# Questions for a nanobody facing a phage head-tail connector

The target is the phage gp6-like head-tail connector protein from *Ligilactobacillus agilis*, possibly one domain of it: MVTVEDLKNSLRIDNVEDDKLIQTFINSAESYIKSAVGKQADSLENDDRYKVAVIFLAGMYYQKRAETEVKIPYQIRSIIGQLQAEYQ

The binder, a nanobody numbered sequentially along its chain, is the first reference: QVQLQESGGGLEQPGGSLRLSCATSGVISSLVAVGWYRQAPGKQRELVATFYSDGTTIYADFVEGRFTISRDNAKNTVYLQMNGLRPEDTAVYYCHAMEPNPAEFRVRFYWGQGTQVTVSS

Predicted complex (target, then binder):
């Protein structure tokens, strides 16, 4: 389970002003990854690879929130591919 | 490409109600998230509420239970029901969407043009 505190620690944020916004991006990252993995996505919640991918992607959404898009980097695409293969 | 069109803003009295609509040109259930932000004069744009593809919602703390976000998949429309309006709710309200593109490994962000909500003081 990825929390707002997990993301704030990753981004070195030490205040609460953006907590709801951060939760929004955590939920968006989870939705994207679960959709990419498919039918067994509910099994992902305790997988460390899933947690790493969510933290990284949500962090990118947060950092790039003023831009028009986020390109998912190879490292995260690789993790998503591994999860797709294992959680079919 | 997703197009977002807001409507439903206007002038209200304190304690009044408005219902904002955001029509999307795409299939709304395929979006990662769709929601509402607002920007008052001289302030930064801030989150109001977000609706996710799995049906969950998030609200900013200042909403205090007064606003409700909802979705009509058949009409590809997201709504913001605003009750208990206060003068500090005066702002331009913007629809925002996050669209995945799995083939290109991208997520795109879209904004509407905004709709003005004014609550008299």
């Amino acid at each position: 389970m990825v929390t707002v505190e997990d993301l704030k620690n990753s981004l070195r944020i030490d205040n609460v002003e953006d907590d709801k916004l951060i939760q929004t991006f955590i939920n968006s990252a989870e939705s994207y990854i679960k959709s990419a993995v498919g039918k067994q996505a509910d099994s992902l919640e305790n997988d460390d690879r899933y947690k790493v991918a969510v933290i990284f992607l949500a962090g990118m959404y947060y950092q790039k929130r003023a831009e028009t898009e986020v390109k998912i980097p190879y490292q995260i695409r690789s993790i998503i591919g591994q999860l797709q293969a294992e959680y079919q | 490409q997703v197009q977002l069109q807001e409507s439903g803003g206007g002038l209200e009295q304190p304690g009044g109600s408005l219902r904002l609509s955001c029509a999307t040109s795409g299939v709304i259930s395929s979006l990662v998230a769709v929601g509402w932000y607002r920007q008052a004069p001289g302030k930064q744009r801030e989150l109001v509420a977000t609706f996710y593809s799995d049906g969950t919602t998030i609200y900013a703390d200042f909403v205090e239970g007064r606003f409700t976000i909802s979705r009509d998949n058949a009409k590809n429309t997201v709504y913001l029901q605003m009750n208990g309006l206060r003068p500090e709710d005066t702002a331009v309200y913007y629809c925002h969407a996050m669209e995945p593109n799995p083939a290109e490994f991208r997520v795109r962000f879209y904004w509407g043009q905004g709709t003005q909500v004014t609550v008299s003081s």

Structures and outcomes here all come from computation, so a gain or loss is a modelled shift in binding, not one seen at the bench.

## Tyr52Trp + Arg108Gly + Phe109Asp

What happens when Tyr52 in CDR2 becomes a larger aromatic, while in CDR3 Arg108 loses its side chain and Phe109 becomes an acid? The result is a large predicted loss, and the reference stays. In the reference, Tyr52 hydrogen-bonds to the backbone of target Thr24 and lies against Thr24, Asn27 and Ser28. Arg108 forms a salt bridge with target Glu69, and Phe109 covers Tyr61, Arg65, Thr68 and Val70. The variant has no reliable modelled placement, so its new contacts cannot be read. Swapping a greasy ring for a charge at 109 probably hurts, but three mutations share the blame.

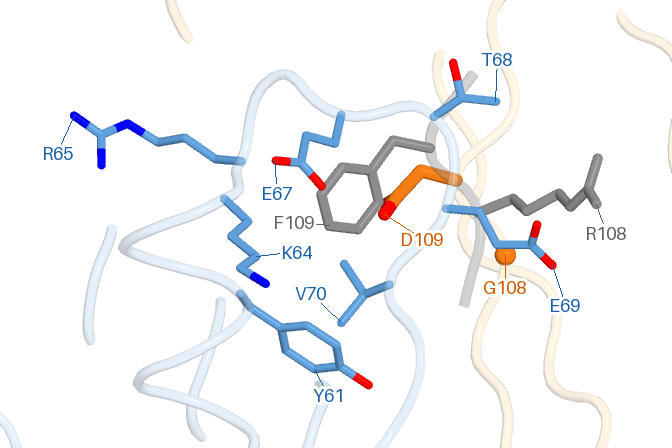
Close-up of Phe109Asp and Arg108Gly, with the old side chains gray, the new ones orange, and target residues Tyr61, Lys64, Arg65, Glu67, Thr68, Glu69 and Val70 blue. Dashes in these pictures mark polar contacts in a single prediction; only those that persist from model to model count as bonds in the text.

## Ala33Tyr + Phe109Leu

Can position 109 in CDR3 be greasy without being aromatic, if Ala33 in CDR1 grows into a tyrosine at the same time? Computed binding goes down by a large margin, and the reference is kept. Ala33 only grazes target Ser28, whereas Phe109 has the broad contact just described, plus a backbone-to-backbone hydrogen bond with Thr68. Once more the model cannot settle the complex. Leucine lacks the flat ring, and tyrosine adds much bulk at 33; either could be the cause.

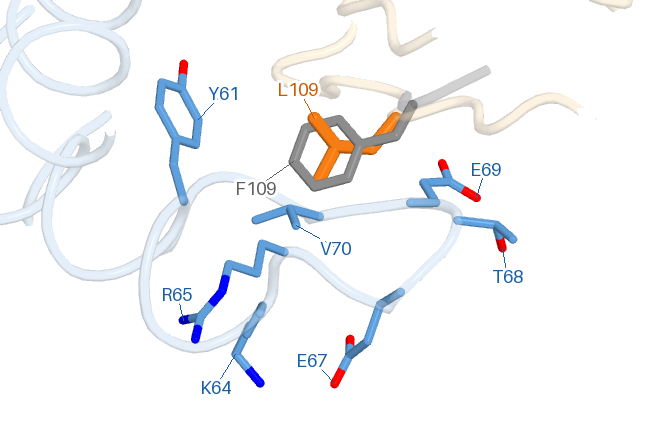
Close-up of Phe109Leu, with target residues Tyr61, Lys64, Arg65, Glu67, Thr68, Glu69 and Val70.

## Ile58Glu + Val107Met

How does the site take a negative charge at Ile58 in CDR2, together with a longer side chain at Val107 in CDR3? The pair is computed to be strongly unfavorable, and the reference stands. Ile58 rests on target Gln23, Thr24 and Asn27. Val107 touches Tyr32 and Tyr61 and shares a backbone hydrogen bond with Val70. No trustworthy pose shows what replaces these contacts. A charged glutamate is a poor substitute for isoleucine's nonpolar packing, which may be part of the story, but methionine is not cleared.

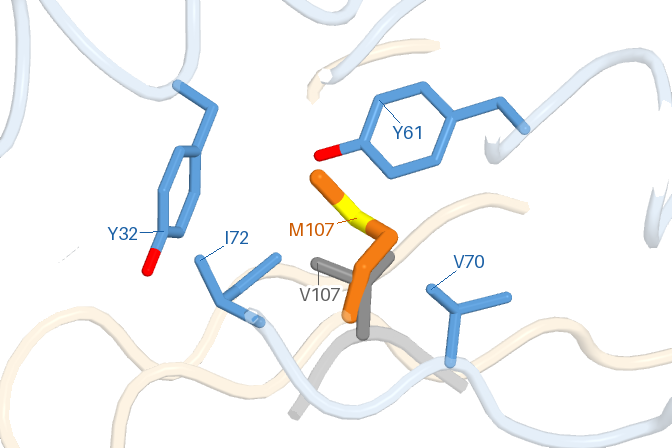
Close-up of Val107Met, with target residues Tyr32, Tyr61, Val70 and Ile72.

## Val107Leu

What if Val107 changes alone, to a leucine just one carbon larger? This is a plain predicted loss, and the reference does not change. Here the mutation stands by itself, so the drop belongs to it. Valine's contacts with target Tyr32 and Tyr61 are the ones at stake, though the variant's own contacts remain uncertain in the model. Since leucine is just as nonpolar, the likelier problem is its size or shape.

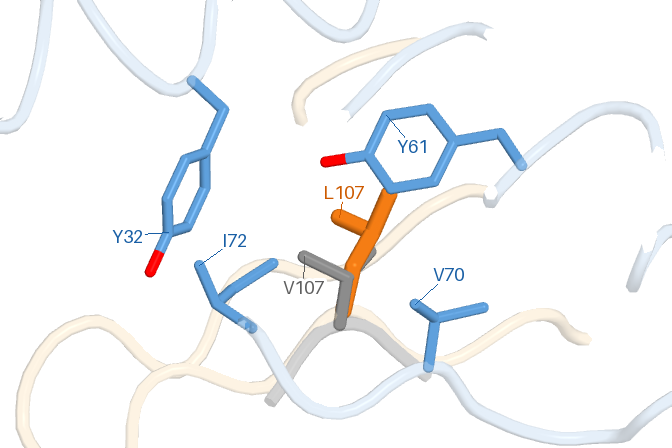
Close-up of Val107Leu, with target residues Tyr32, Tyr61, Val70 and Ile72.

## Thr50Ile + Tyr52Arg + Tyr59Lys

Could CDR2 take two positive charges, at 52 and 59, along with a greasier residue at 50? Computed binding falls heavily, and the reference holds. Tyr52 is the main contact of the three, through Thr24, Asn27 and Ser28; Thr50 lightly touches Thr24, and Tyr59 lightly touches Lys20. The complex is again too uncertain to read. A lysine at 59 would bring a positive charge near the target's own Lys20, a plausible cost, but one that cannot be separated from the other two changes.

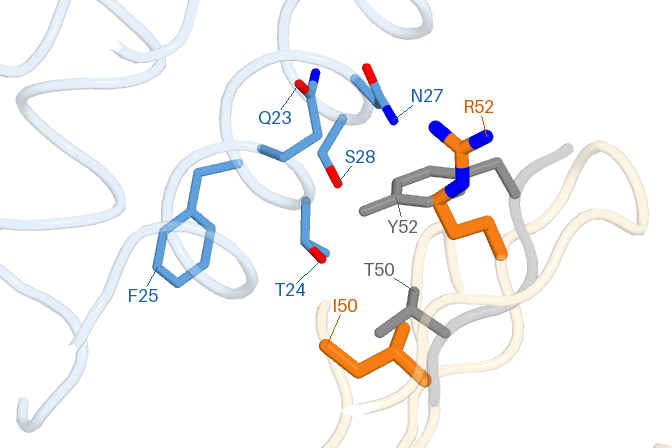
Close-up of Tyr52Arg and Thr50Ile, with target residues Gln23, Thr24, Phe25, Asn27 and Ser28.

## Met98Leu

Is one nonpolar side chain as good as another at Met98 in CDR3? Not here: the variant shows a plain predicted loss, and the reference remains. Methionine sits against target Phe25, Ser28 and Tyr61. Leucine is also nonpolar, so lost greasiness does not account for the drop, and without a dependable pose the contacts offer no explanation.

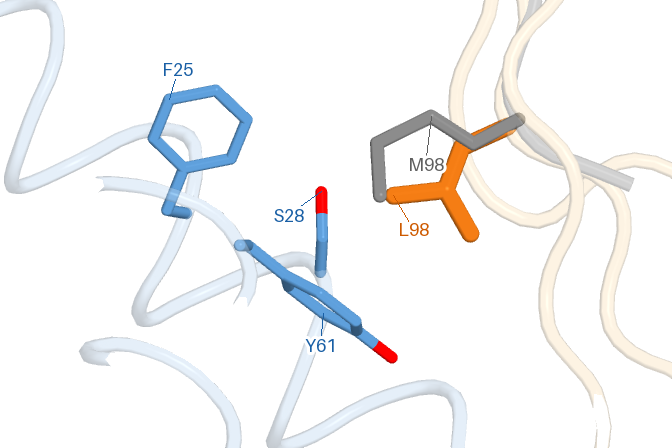
Close-up of Met98Leu, with target residues Phe25, Ser28 and Tyr61.

## Tyr59Gln + Arg106Val

What does the interface do when Tyr59 in CDR2 becomes a glutamine and Arg106 in CDR3 gives up its charge for a small, nonpolar valine? Computed binding goes up plainly, and this variant becomes the reference. Residue 59 grazes target Lys20 before and after. Arg106 had a salt bridge with Glu69 but also sat close to Lys71, a like charge; Val106 simply packs on Lys71. Relief from that repulsion may outweigh the lost salt bridge, especially as Arg108 still pairs with Glu69. The two mutations were not tested apart.

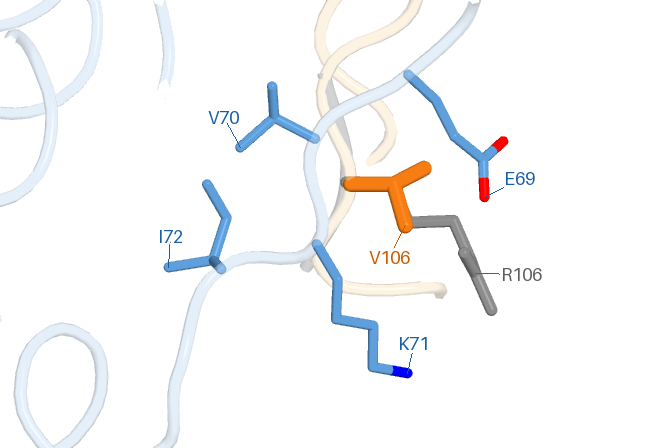
Close-up of Arg106Val, with target residues Glu69, Val70, Lys71 and Ile72.

## Tyr52Phe

Tyr52 hydrogen-bonds to the backbone of target Thr24, so what is that bond worth if only the hydroxyl is removed? Less than one might expect: the mutation is computed to be favorable, a plain gain, and it joins the reference. Phe52 loses the hydrogen bond but keeps its packing on Thr24, Asn27 and Ser28, while neighboring Ile58 now reaches Lys20. Perhaps the nonpolar ring suits this spot better than one carrying a polar group.

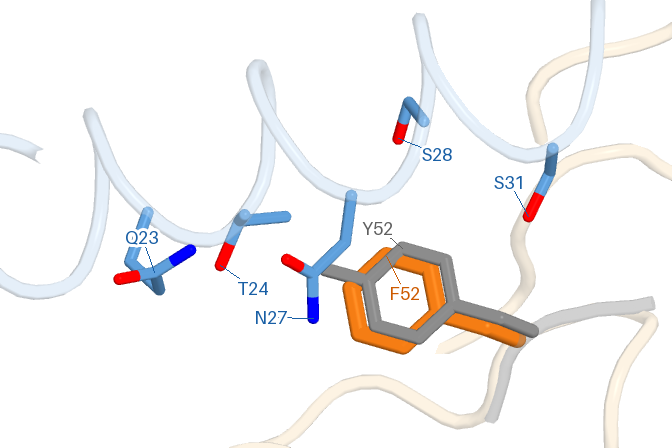
Close-up of Tyr52Phe, with target residues Gln23, Thr24, Asn27, Ser28 and Ser31.

## Val32Ile + Val107Phe + Phe109Lys

Suppose Val32 in CDR1 grows slightly, Val107 becomes an aromatic, and Phe109 becomes a lysine: what then? A large predicted loss follows, and the reference stays put. This time the contacts can be read. Ile32 adds Ser31 to its contacts, and Phe107 keeps all of valine's. Lys109 gives up the packing on Tyr61, Arg65, Thr68 and Val70, gaining side-chain hydrogen bonds to the backbone of Lys64 and Arg65. Elsewhere, Ser53 loses its hydrogen bond to Ser31. A positive charge placed beside Lys64 and Arg65 is a reasonable suspect, though not an isolated one.

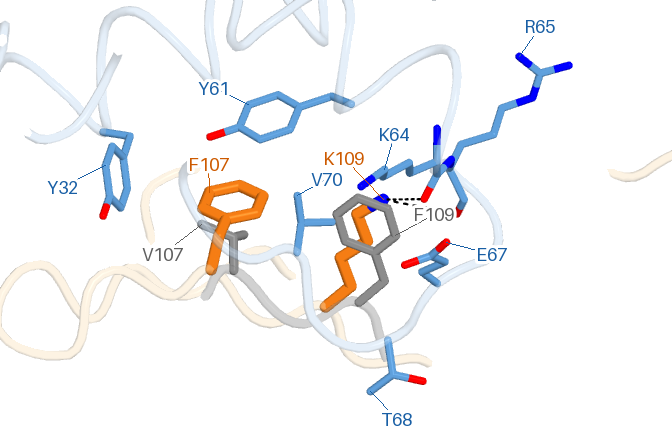
Close-up of Phe109Lys and Val107Phe, with target residues Tyr32, Tyr61, Lys64, Arg65, Glu67, Thr68 and Val70.

## Phe109Tyr

What if position 109 keeps its ring and merely adds a hydroxyl? Computed binding is essentially unchanged, and the reference is retained. Tyr109 gains a side-chain hydrogen bond to the backbone of target Tyr61, still packs on Arg65, Thr68 and Val70, and keeps the backbone bond with Thr68. It no longer packs on Tyr61, and Ile58 trades Lys20 for Asn27. The gains and losses may roughly cancel, with the aromatic ring preserved.

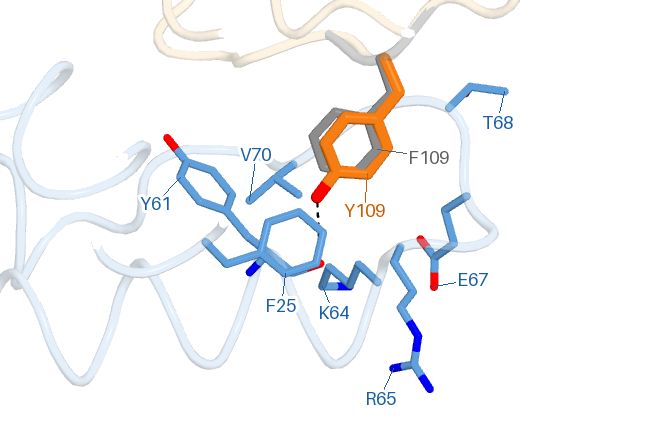
Close-up of Phe109Tyr, with target residues Phe25, Tyr61, Lys64, Arg65, Glu67, Thr68 and Val70.

## Phe52Trp + Phe105Asp + Val107Ile

Can 52 hold a still larger ring while, in CDR3, Phe105 turns acidic and Val107 gains a carbon? The combination is computed to be strongly unfavorable, so the reference is unchanged. Phe105 packs on target Arg77 and shares a backbone hydrogen bond with Ile72; Phe52 and Val107 have the contacts already described. The model gives no firm picture of the new complex. Extra bulk at 52 or 107 may be hard to fit, but nothing here separates the three.

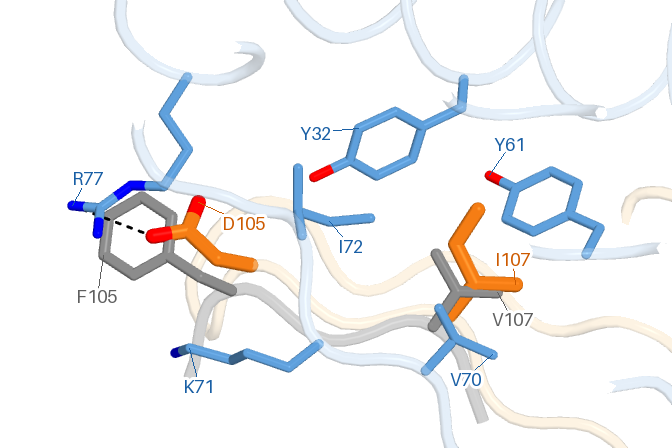
Close-up of Val107Ile and Phe105Asp, with target residues Tyr32, Tyr61, Val70, Lys71, Ile72 and Arg77.

## Phe105Glu

And if Phe105 alone becomes an acid, with target Arg77 nearby? Computed binding stays about level, and the reference is not replaced. Glu105 keeps the backbone hydrogen bond with Ile72 and the packing on Arg77, and adds a salt bridge to that arginine. The attraction of opposite charges perhaps only makes up for the lost ring.

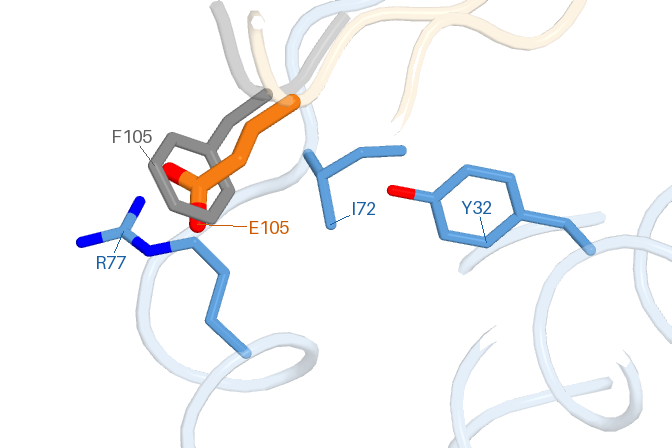
Close-up of Phe105Glu, with target residues Tyr32, Ile72 and Arg77.

## Thr50Leu

Would a larger, greasier side chain at Thr50 in CDR2 find something to hold? It finds little, and the outcome is a plain predicted loss; the reference keeps its threonine. Thr50 packs on target Thr24, while Leu50 only skims Leu21 and Phe25. The whole binder shifts: Tyr37 swaps Leu21 for Lys64, Leu47 leaves Lys20, and Phe52 trades Asn27 for Phe25. Leucine is probably too bulky for the original arrangement.

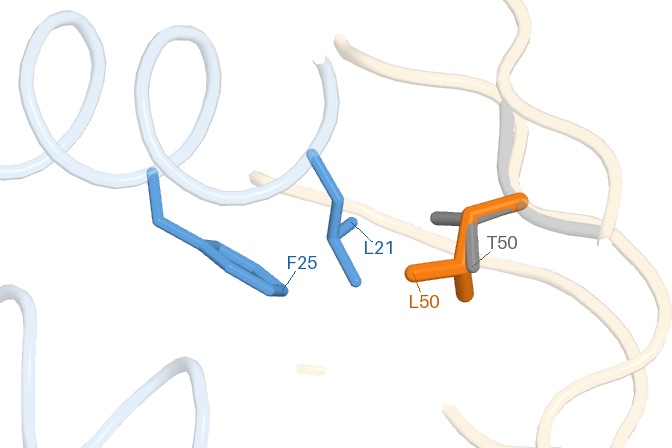
Close-up of Thr50Leu, with the old binder laid onto the new pose and target residues Leu21 and Phe25.

## Thr57Gln + Met98Ile + Val107Thr

What comes of lengthening Thr57 in CDR2, giving 98 a branched nonpolar side chain, and making 107 polar at almost valine's size? A plain predicted gain, and all three mutations enter the reference. Residue 57 has no steady target contact either way. Ile98 keeps Phe25 and Ser28 but lets go of Tyr61. Thr107 picks up a hydrogen bond to Tyr61, keeps the backbone bond with Val70, and loses Tyr32, which Pro102 now touches along with Ala36. Threonine's polarity may suit Tyr61, but the credit remains shared.

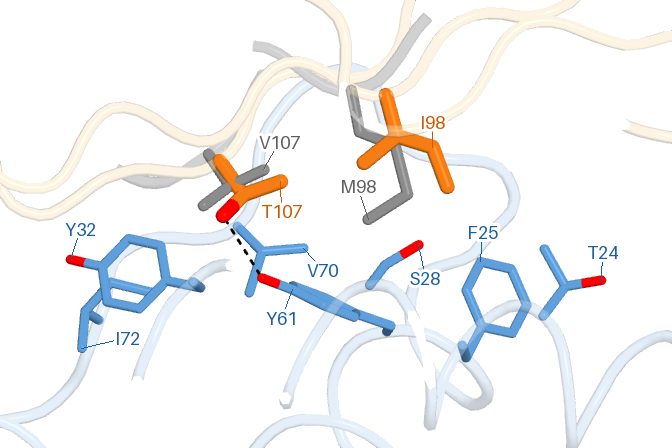
Close-up of Val107Thr and Met98Ile, with target residues Thr24, Phe25, Ser28, Tyr32, Tyr61, Val70 and Ile72.

## Val32Ala + Val106Arg + Thr107Val

What if 106 and 107 return to their original residues while Val32 in CDR1 shrinks? Computed binding goes down plainly, and the reference stays. Ala32 loses the packing on target Ser28 and only brushes Ser31. Arg106 regains its salt bridge with Glu69 but no longer packs on Lys71. Val107 touches Tyr32 again, yet lacks the hydrogen bond to Tyr61. The smaller side chain at 32 plausibly costs contact, though any of the three could carry the loss.

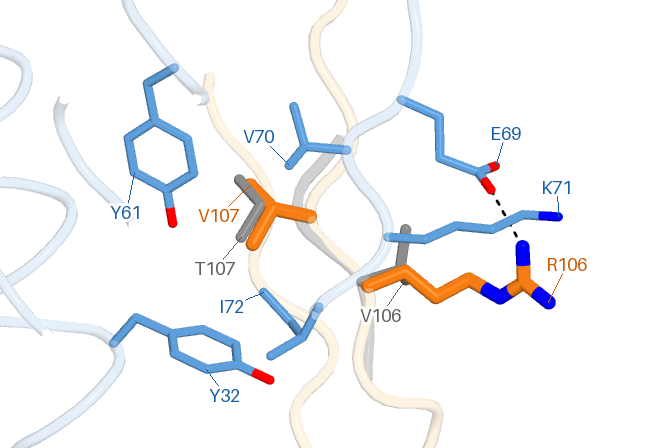
Close-up of Thr107Val and Val106Arg, with target residues Tyr32, Tyr61, Glu69, Val70, Lys71 and Ile72.

## Ser30Asn + Gln59Tyr

Does it matter if 59 goes back to tyrosine, with Ser30 in CDR1 becoming asparagine? Hardly: the prediction is about even, and the reference is kept. Residue 30 has no steady target contact before or after. Gln59's backbone hydrogen bond to target Lys20 gives way to a light touch from Tyr59, while Val32 loses Ser31 and Thr50 loses Thr24. The contacts do not explain why these losses leave the prediction level.

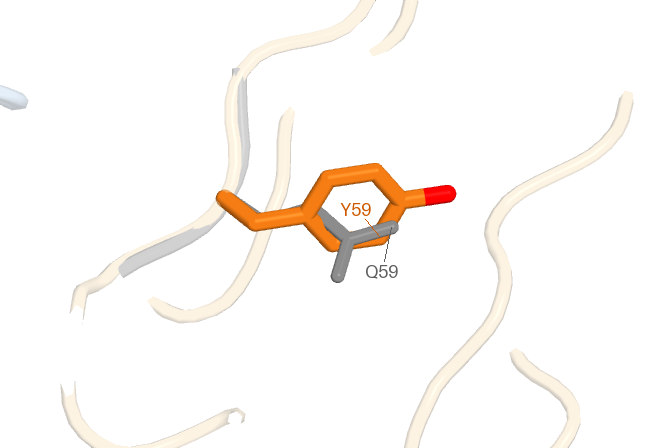
Close-up of Gln59Tyr, where no target residue is close enough to be drawn.

## Ala33Phe + Phe105Asp + Val106Ile

Finally, can 33 take a large ring while 105 becomes a short acid and 106 gains a carbon? This is a large predicted loss, and the reference stands. Phe33 does pack on target Ser28 and Ser31, but Val32 loses both, and Thr50 loses Thr24. Asp105 keeps the backbone bond to Ile72 and the packing on Arg77, without a salt bridge; Ile106 keeps valine's contacts with Glu69 and Lys71. The ring at 33 may crowd its neighbors, but it was not tested alone.

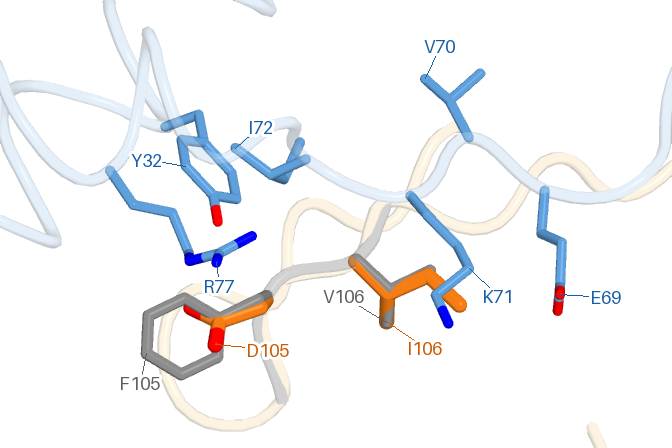
Close-up of Phe105Asp and Val106Ile, with target residues Tyr32, Glu69, Val70, Lys71, Ile72 and Arg77.

## The design that remains

The last reference is the best overall, with a large predicted gain over the start. It carries Tyr52Phe + Thr57Gln + Tyr59Gln + Met98Ile + Arg106Val + Val107Thr: QVQLQESGGGLEQPGGSLRLSCATSGVISSLVAVGWYRQAPGKQRELVATFFSDGTQIQADFVEGRFTISRDNAKNTVYLQMNGLRPEDTAVYYCHAIEPNPAEFVTRFYWGQGTQVTVSS

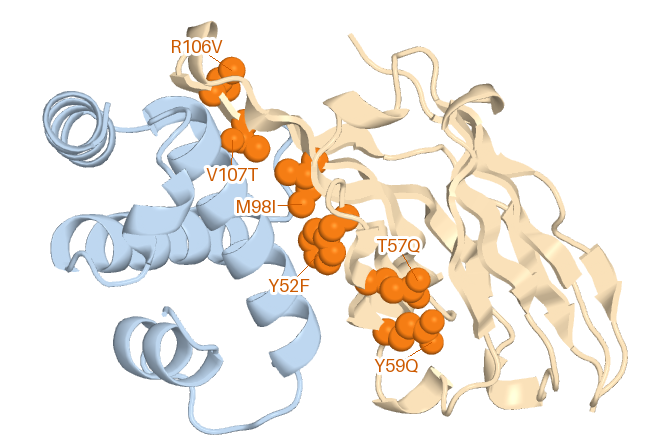
The whole final complex, with the target pale blue, the binder pale orange, and the side chains that differ from the start as orange spheres.

## What does this target want from a binder?

At 109, the predictions favor an aromatic ring over target Tyr61, Arg65, Thr68 and Val70: phenylalanine and tyrosine come out level, while aspartate, leucine and lysine all appear in heavily losing combinations. At 52 they favor phenylalanine, the clearest single gain; tryptophan and arginine fared badly, though always in company.

At 107 they favor a small side chain. Leucine alone loses, and threonine, able to hydrogen-bond to Tyr61, arrived within a winning group. At 98, isoleucine came with that same group and leucine alone lost, for reasons the contacts do not show. At 106, valine beside Lys71 looks better than arginine, with Arg108 left to pair with Glu69, but neither swap was isolated.

Thr50 is best left small, and probably Ala33 too, although bulk at 33 was only tried alongside other changes. Position 105 tolerates phenylalanine or glutamate near Arg77; aspartate appeared only in losing groups. Position 59 seems to matter little between tyrosine and glutamine. Beneath all this, Ile58 offers nonpolar packing and Asp61 a salt bridge to Lys20, both present from start to finish. What the predictions advise against is added bulk where the fit is close, and positive charge near the target's lysines and arginines.